Side-chain replacements in a minibinder against an NRDE family protein

The target is an NRDE family protein from Bacteroidota, possibly a single domain of it: MCTVSFYQDHEKVIITSNRDEKIHRPLAEMPQFENLNGKKIAFPKDPQAGGTWFAVDEYGAAFVLLNGAATPHTPSPPYRKSRGLILLDLASATDFEEAWYQIDLNQIEPFTVIVFQKNKLLENRWNGREKTCVNLDPFSPTIWSSSTLYAPEIIQQRKEWFHDFLNQNQYNLEAKKLIDFHTTTQRNDTENGLIIKRNNLTQTKNVTQFVYHSTEFTLLHLDLINGKREALTHSML

The starting binder is a helical design of 80 residues: MSASRRLRRAIRRRYARLLYRRAKRYLPRARAIARGGGTRLQVQRRILALVFPKARGASQEFIDAMWDVFLEQVRRLRAQ

Backbone model:
Amino acid sequence: MCTVSFYQDHEKVIITSNRDEKIHRPLAEMPQFENLNGKKIAFPKDPQAGGTWFAVDEYGAAFVLLNGAATPHTPSPPYRKSRGLILLDLASATDFEEAWYQIDLNQIEPFTVIVFQKNKLLENRWNGREKTCVNLDPFSPTIWSSSTLYAPEIIQQRKEWFHDFLNQNQYNLEAKKLIDFHTTTQRNDTENGLIIKRNNLTQTKNVTQFVYHSTEFTLLHLDLINGKREALTHSML
Amino acid sequence: MSASRRLRRAIRRRYARLLYRRAKRYLPRARAIARGGGTRLQVQRRILALVFPKARGASQEFIDAMWDVFLEQVRRLRAQ
């Protein structure tokens, strides 16, 4: 929800997400497949709203939500539908790009959706007034941070930490190294490190990681509050 | 709208039935290719060479679209 990294090399695609959320929001349910609009979608479920921030379809497409667009917004409730349910609507569509073009986001809170589908990496944003879609180079590793939780200078700092991490590993990463980055970088900085705990208000609750290799993927969910971890593996053949 | 979407739609219209028959016939060999190693994209090309040999030498955009439509047929086959 609040931090996403994307990495691809010639063997694999790795997408890793940290979810920062209110301390008393219920823990997410472990990922399982559900049939949505005729498509099988795997995701950790937010039991409060019934949606998610990290969805993967049976074809190996991944759809990852961050709160907020490129710049901060002032909340203006009420909103028509939760962004986590919007994410499931988009992920269950036959074609994401057409669904993004068609979807009515009036009275939906601003958000960003990172999409890996059909060997394309798309950055999609709703700022409360207009939609954007940017086609990114999927062989250029990228990190995003939520504009609702991190100031612009902190977002830039986080990009520099990721850049240094990539260089230290010579742009040759395994899934576990990305988990280590997402769980240990600036660990003493509980306000702006990759793992946060901001008083009794907001904390990093889990890490979710998608790994796509050959014709299979794994979706790993690490609950940082109760220490449980589960992995779902799916073959597309 | 996009050229990629139009291409997938055209491929689905023209080749979905053929790819379904090829998936039915060749899925065990496609699975063996996937287990045999190689990069994600190399595996896709090898499987397509098996189930749609005419894609040999095609653009990456065509390969990607054919792969998407092939996976749709594999899903249909597995749902039986």

The site spans target strands and loops around His10, Tyr59, Lys118, Asn119 and Tyr212 to Thr215, together with the last two residues, Met236 and Leu237. The start of the binder's first helix also reaches the target's acidic Asp95 and Glu98. Every structure and outcome here is computed, not measured. Each variant is made from the best design so far, called the incumbent, and is compared with it.

1. R40F replaces an arginine in helix 2 that hydrogen-bonds to target Gln8 and Asn119 and rests against Phe116 and Tyr212. Is a colleague justified in expecting poorer binding than from the starting design? No, predicted binding is comparable, and the starting design stays. Phe40 lies against target Lys118 and Tyr212, while binder Arg8 loses its salt bridge to target Asp95. New nonpolar contact may roughly repay the lost polar bonds.

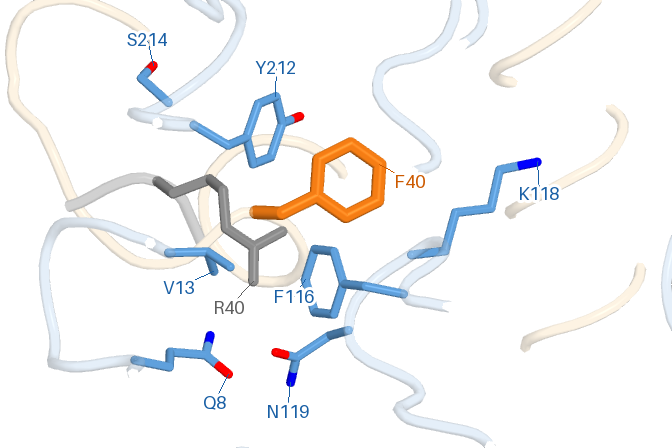
R40F near target Gln8, Lys118, Asn119 and Tyr212, with the old side chain gray, the new one orange and target residues blue. Each close-up shows one of several predicted models, with close polar atoms joined by dashes; the text goes by what most predictions agree on, which may be fewer bonds.

2. W67F changes the helix 3 tryptophan that sits against target Thr215. Suppose a binder must be at least as good as the incumbent: does this variant clear that bar? No, it is predicted to fall far short. No reliable bound arrangement emerges, which suggests that the smaller ring cannot fill the space that tryptophan occupies.

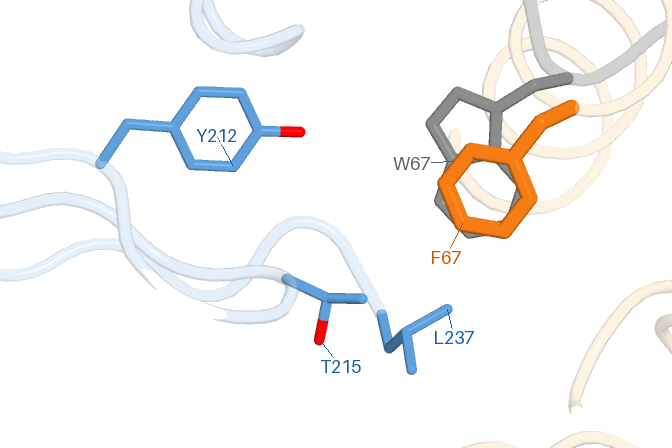
W67F beside target Tyr212, Thr215 and Leu237.

3. L27A shortens a helix 1 leucine in contact with target Leu237. How should the variant rank against the incumbent? Far below it in predicted binding. The binder cannot be placed with confidence, and alanine is probably too small to help enclose the target's terminal leucine.

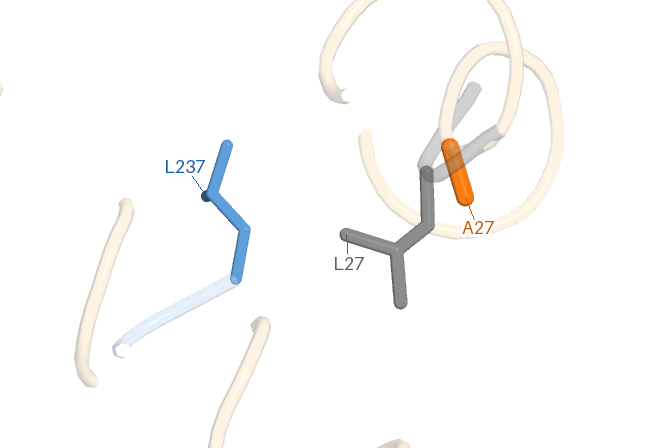
L27A next to target Leu237.

4. L41I/Q44T/L71M alters helices 2 and 3. Binder Leu41 grazes target Asn119, Gln44 grazes target Asn119 and Tyr212, and Leu71 rests on target Tyr59 and Met236. Is it true that this variant binds more poorly than the incumbent? Yes, predicted binding is weaker. Its placement on the target is uncertain, and the loss cannot be assigned to any one replacement.

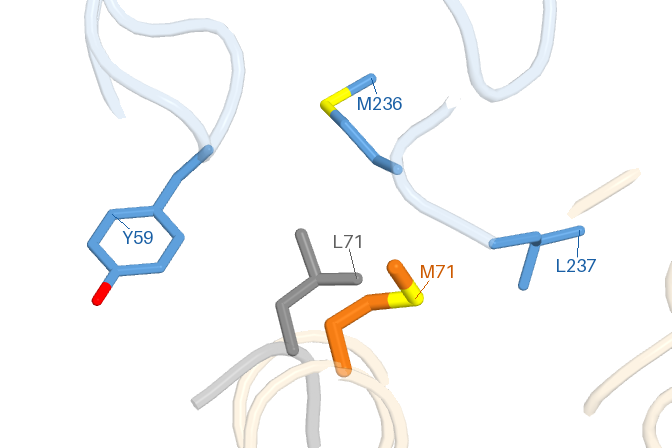
L71M among target Tyr59, Met236 and Leu237.

5. R5S removes a helix 1 arginine that lies against target Asp95 and Glu98. Does the variant at least match the incumbent? Yes, it is predicted to surpass it, and R5S is carried forward. Ser5 only brushes the same two residues. The contacts do not explain the gain, though a long, flexible side chain may cost more to hold here than it returns.

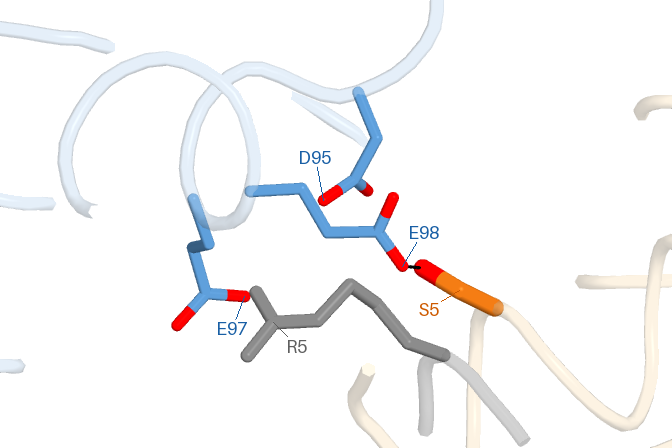
R5S near target Asp95, Glu97 and Glu98.

6. S5H/T39S/I47K changes that serine, a loop threonine resting on target His10, and a helix 2 isoleucine lightly touching target Thr215 and Leu237. Where does the variant stand relative to the incumbent? Far below it in the prediction. There is no dependable complex to inspect. A charge in place of nonpolar Ile47 could disturb the binder's packing, but the three effects cannot be separated.

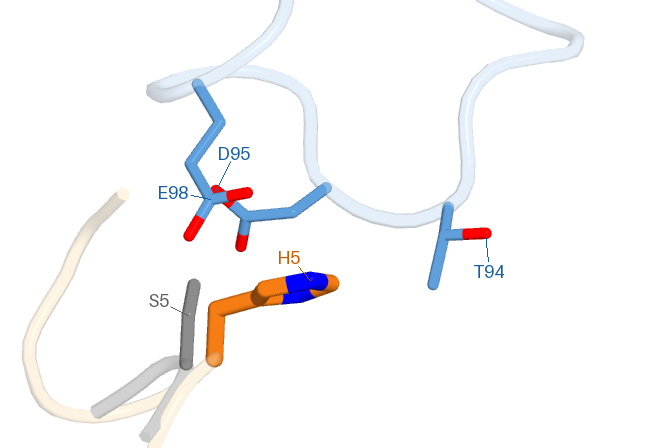
S5H, overlaid on the earlier design's pose, near target Thr94, Asp95 and Glu98.

7. E72F replaces a helix 3 glutamate that leans on target Tyr59. A colleague expects weaker binding than the incumbent's; does the prediction agree? No, the two are comparable, and the replacement is not kept. Phe72 hardly meets the tyrosine, so the rings seem to gain little from each other. Elsewhere, binder Thr39 and Arg40 add contacts with target Glu11 and Ser214, respectively.

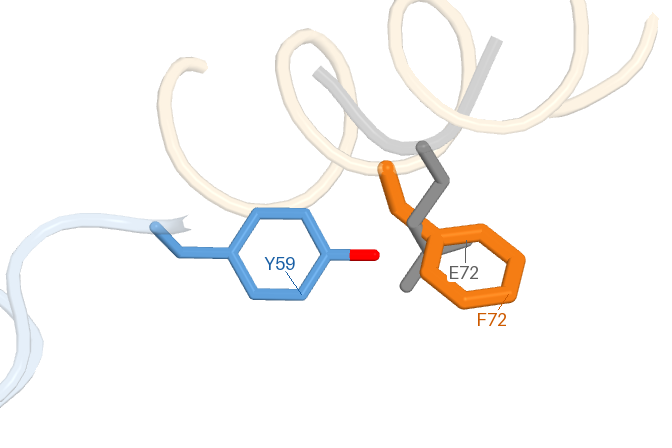
E72F beside target Tyr59.

8. R78L changes a helix 3 arginine that contacts target Leu237 and hydrogen-bonds to the target backbone at Ser235 and Leu237. Does the variant meet the incumbent's standard? No, its predicted binding falls short. Leu78 only skims target Leu237, and binder Arg75 loses a hydrogen bond to the backbone of target Gly38. The backbone oxygens at the target's end probably need a donor, which a leucine side chain lacks.

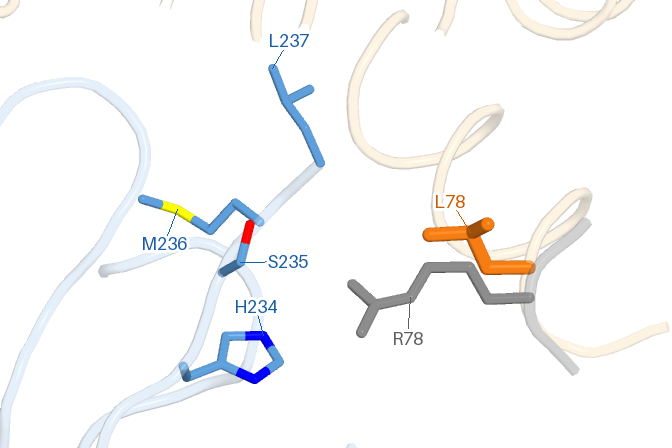
R78L alongside target His234, Ser235, Met236 and Leu237.

9. D64E lengthens a helix 3 aspartate that hydrogen-bonds to target Asn119. How does the variant rank against the incumbent? Below it in modelled binding. Glu64 keeps the hydrogen bond and adds close contact with the same asparagine, so no lost contact accounts for the decline. The extra methylene may fit the available space less comfortably.

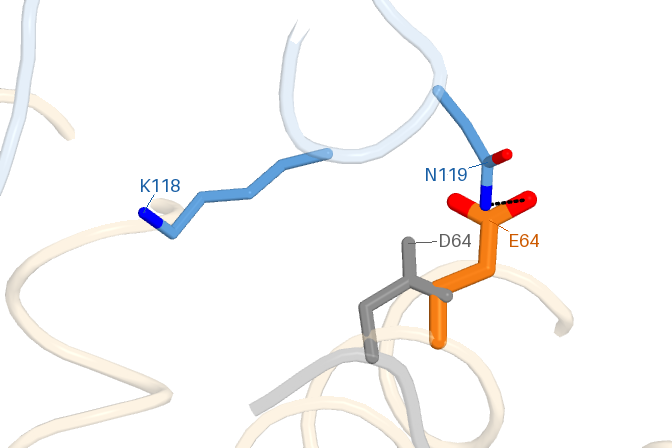
D64E near target Lys118 and Asn119.

10. A34F enlarges a helix 1 alanine that sits against target Thr215 and hydrogen-bonds through its backbone to target Ser214. Is the variant a poorer binder than the incumbent? Yes, it is predicted to be much poorer. No convincing complex forms, plausibly because the ring prevents the helix from approaching this target loop closely.

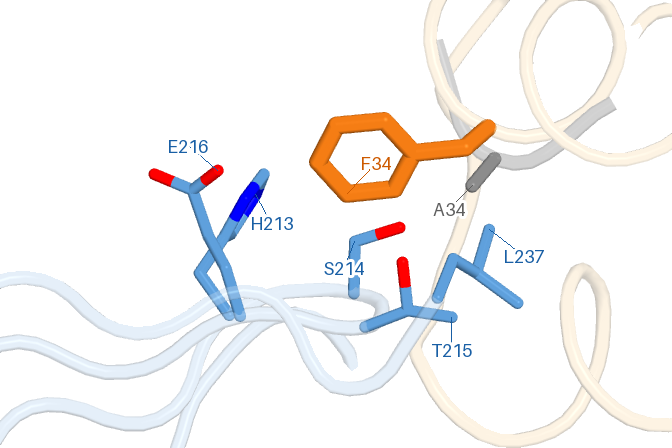
A34F beside target His213, Ser214, Thr215 and Glu216.

11. S5K puts lysine in place of the serine that brushes target Asp95 and Glu98. Is the variant at least as good as the incumbent? No, its computed binding is weaker. Lys5 contacts target Asp95 and forms a salt bridge with Glu98, which would ordinarily look helpful. Both lysine and arginine trail serine, so the cost of ordering and desolvating a long, charged side chain may outweigh the attraction.

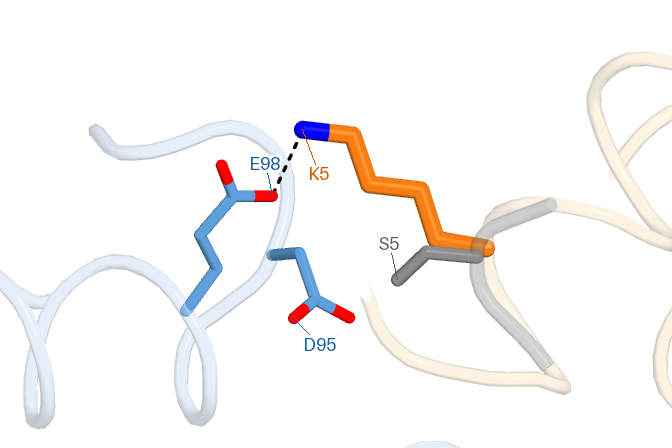
S5K near target Asp95 and Glu98.

12. L71I moves the branch point of the helix 3 side chain resting on target Tyr59 and Met236. Where should the variant be ranked? Above the incumbent in predicted binding, so L71I joins R5S. Ile71 keeps both partners and may suit their shape better. Distant shifts could also contribute: binder Ser2 hydrogen-bonds to target Asp95, and binder Leu41 meets target Asn119. Binder Arg8 leaves target Asp95 and the like-charged Lys118 to bond with the target backbone at Thr94.

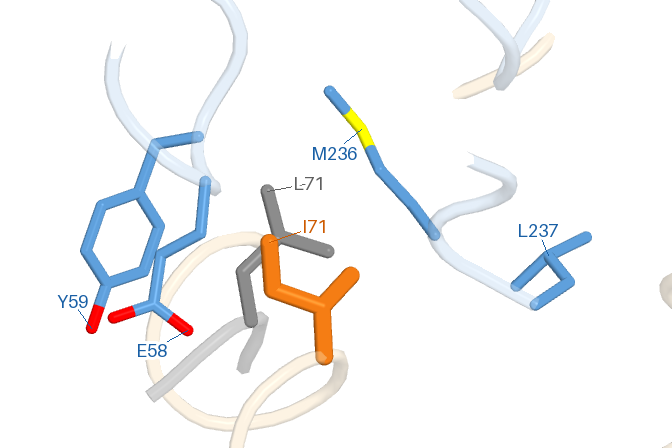
L71I among target Glu58, Tyr59, Met236 and Leu237.

13. A3V/L18P/V51I changes residues in helices 1 and 2 that have no lasting contact with the target. Should a colleague expect poorer binding than the incumbent's? No, predicted binding is comparable, and the incumbent stays. The new residues make no lasting contact either, which probably explains the tie. Proline commonly disrupts helices, however, so the result is no assurance about folding stability.

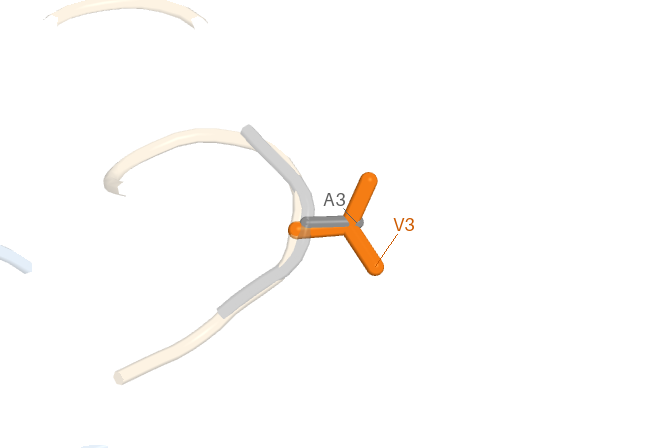
A3V, with no target residue near enough to be drawn.

14. I71E places an acid where isoleucine meets target Tyr59 and Met236. Does the variant clear the bar set by the incumbent? No, it is predicted to miss by a wide margin. The binder finds no well-defined position. Burying a carboxylate against these largely nonpolar side chains, near acidic target Glu58, is likely to be costly.

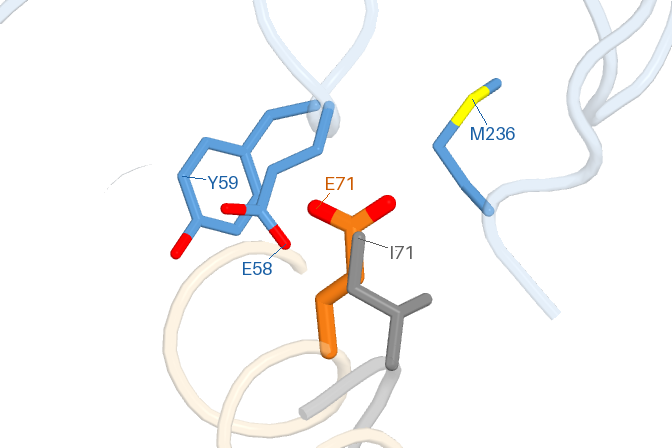
I71E near target Glu58, Tyr59 and Met236.

15. D64S replaces the aspartate that, in the present incumbent, lies against target Lys118. How do variant and incumbent compare? The variant ranks far lower in predicted binding. Ser64 hydrogen-bonds to target Asn119, but binder Asp68 loses its salt bridge to target Lys118, and binder Arg8 moves near that lysine's like charge. Since glutamate also fares worse, position 64 seems to need both negative charge and short reach.

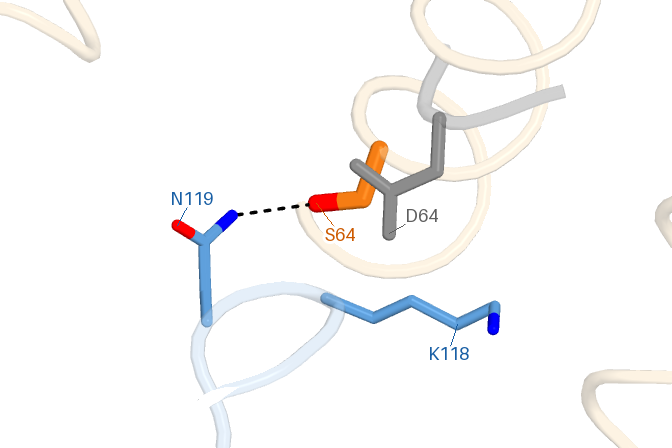
D64S beside target Lys118 and Asn119.

16. R31Q/R40F/Q44K alters helices 1 and 2. Binder Arg31 contacts target Leu237 and bonds to its backbone, Arg40 bonds to target Gln8 and Asn119 while resting on Phe116 and Tyr212, and binder Gln44 grazes target Tyr212. Is it true that the variant binds more poorly than the incumbent? No, it is predicted to bind more strongly, and all three replacements are kept. Gln31 preserves the arginine's contacts, and Lys44 just reaches target Asn119. Phe40 settles against target His10 to Val13 and Tyr212 to Ser214, adding a main-chain hydrogen bond with His10, while binder Asp64 regains its bond to target Asn119. The ring's broad contact may help, but R40F alone is neutral in the starting design, so the credit belongs to the combination.

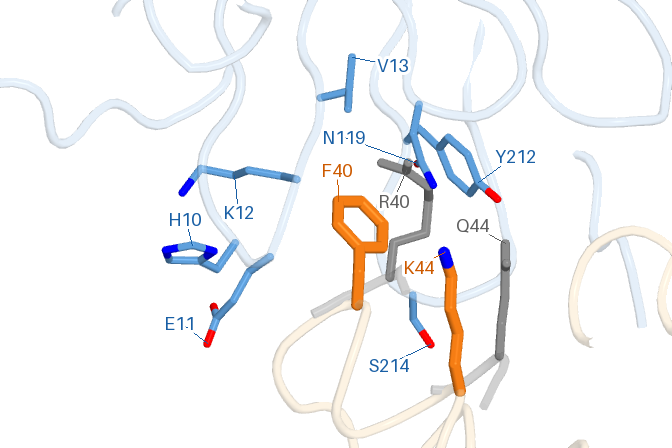
R40F and Q44K with target His10 to Val13, Asn119, Tyr212 and Ser214.

17. R8K/Q31R/F40R changes the helix 1 arginine beside target Lys118, the glutamine bonded to target Leu237, and the phenylalanine between the target's His10 and Tyr212 segments. Does the variant hold level with the incumbent or better? No, its predicted binding falls far short. Lys8 has no steady partner, Arg31 and Arg40 resume their earlier contacts, and binder Arg75 loses its hold on target Tyr59 and the backbone of Ser235 and Met236. Losing the ring's contacts is a plausible cause, though it is not isolated.

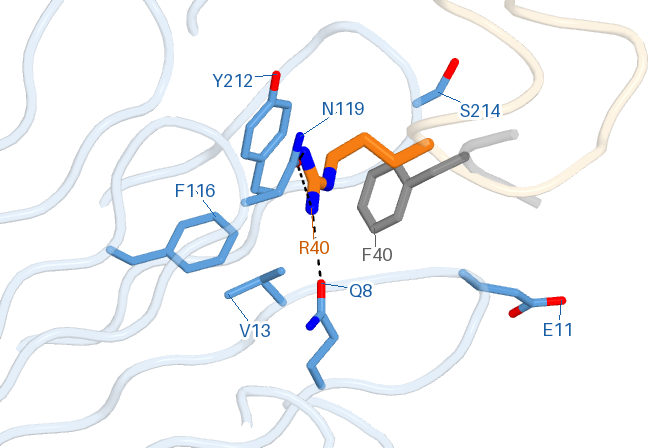
F40R among target Gln8, Phe116, Asn119 and Tyr212.

18. F40M/K44Y/F70L replaces that same phenylalanine, the lysine just reaching target Asn119, and a helix 3 phenylalanine grazing target Leu237. How should the variant rank against the incumbent? Far below it in computed binding. Met40 contacts target Phe116 and Tyr212, Tyr44 hydrogen-bonds to target Tyr212, and Leu70 has no lasting target contact. The binder shifts, losing the bonds from its Gln31 and Asp64 to target Leu237 and Asn119. That movement may explain the loss, but no single replacement can be blamed.

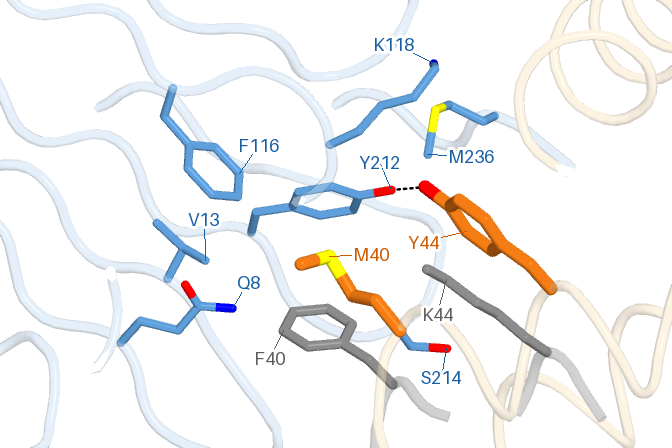
F40M and K44Y near target Val13, Phe116, Lys118 and Tyr212.

The best design overall is variant 16, which carries R5S/R31Q/R40F/Q44K/L71I and has a confidently modelled interface. It is predicted to bind far better than the starting design: MSASSRLRRAIRRRYARLLYRRAKRYLPRAQAIARGGGTFLQVKRRILALVFPKARGASQEFIDAMWDVFIEQVRRLRAQ

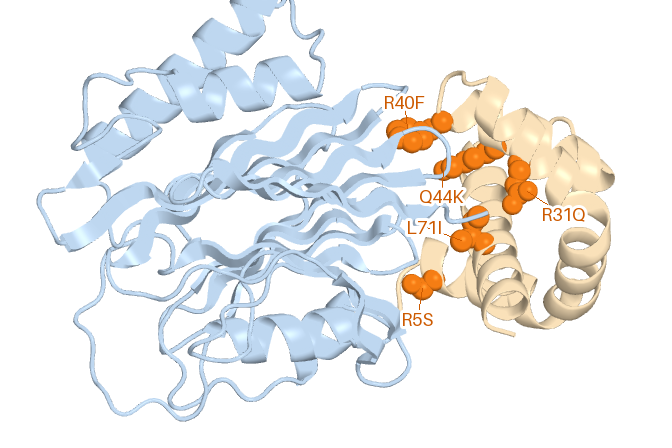
The final complex, with the target pale blue, the binder pale orange and the side chains changed from the start as orange spheres.

The predictions favor a binder that surrounds the target's last residues with nonpolar side chains and offers hydrogen bonds to their backbone. Binder Leu27 and Val74 meet target Leu237, binder Ile71 covers target Met236, and binder Gln31, Arg75 and Arg78 supply the bonds, with Arg75 also pairing with target Glu58. Against target Thr215, the favored binder residues are a small Ala34 and a large Trp67. A short, acidic Asp64 suits target Lys118 and Asn119. Binder Phe40, in company with Gln31 and Lys44, fits between the target's His10 and Tyr212 segments, and a small serine is preferred at binder position 5.

The predictions argue against shrinking binder Leu27 or Trp67, adding bulk at 34, placing an acid at 71, lengthening or neutralizing Asp64, and removing the donor at 78. They also disfavor a long, positive side chain at position 5, even one that forms a salt bridge.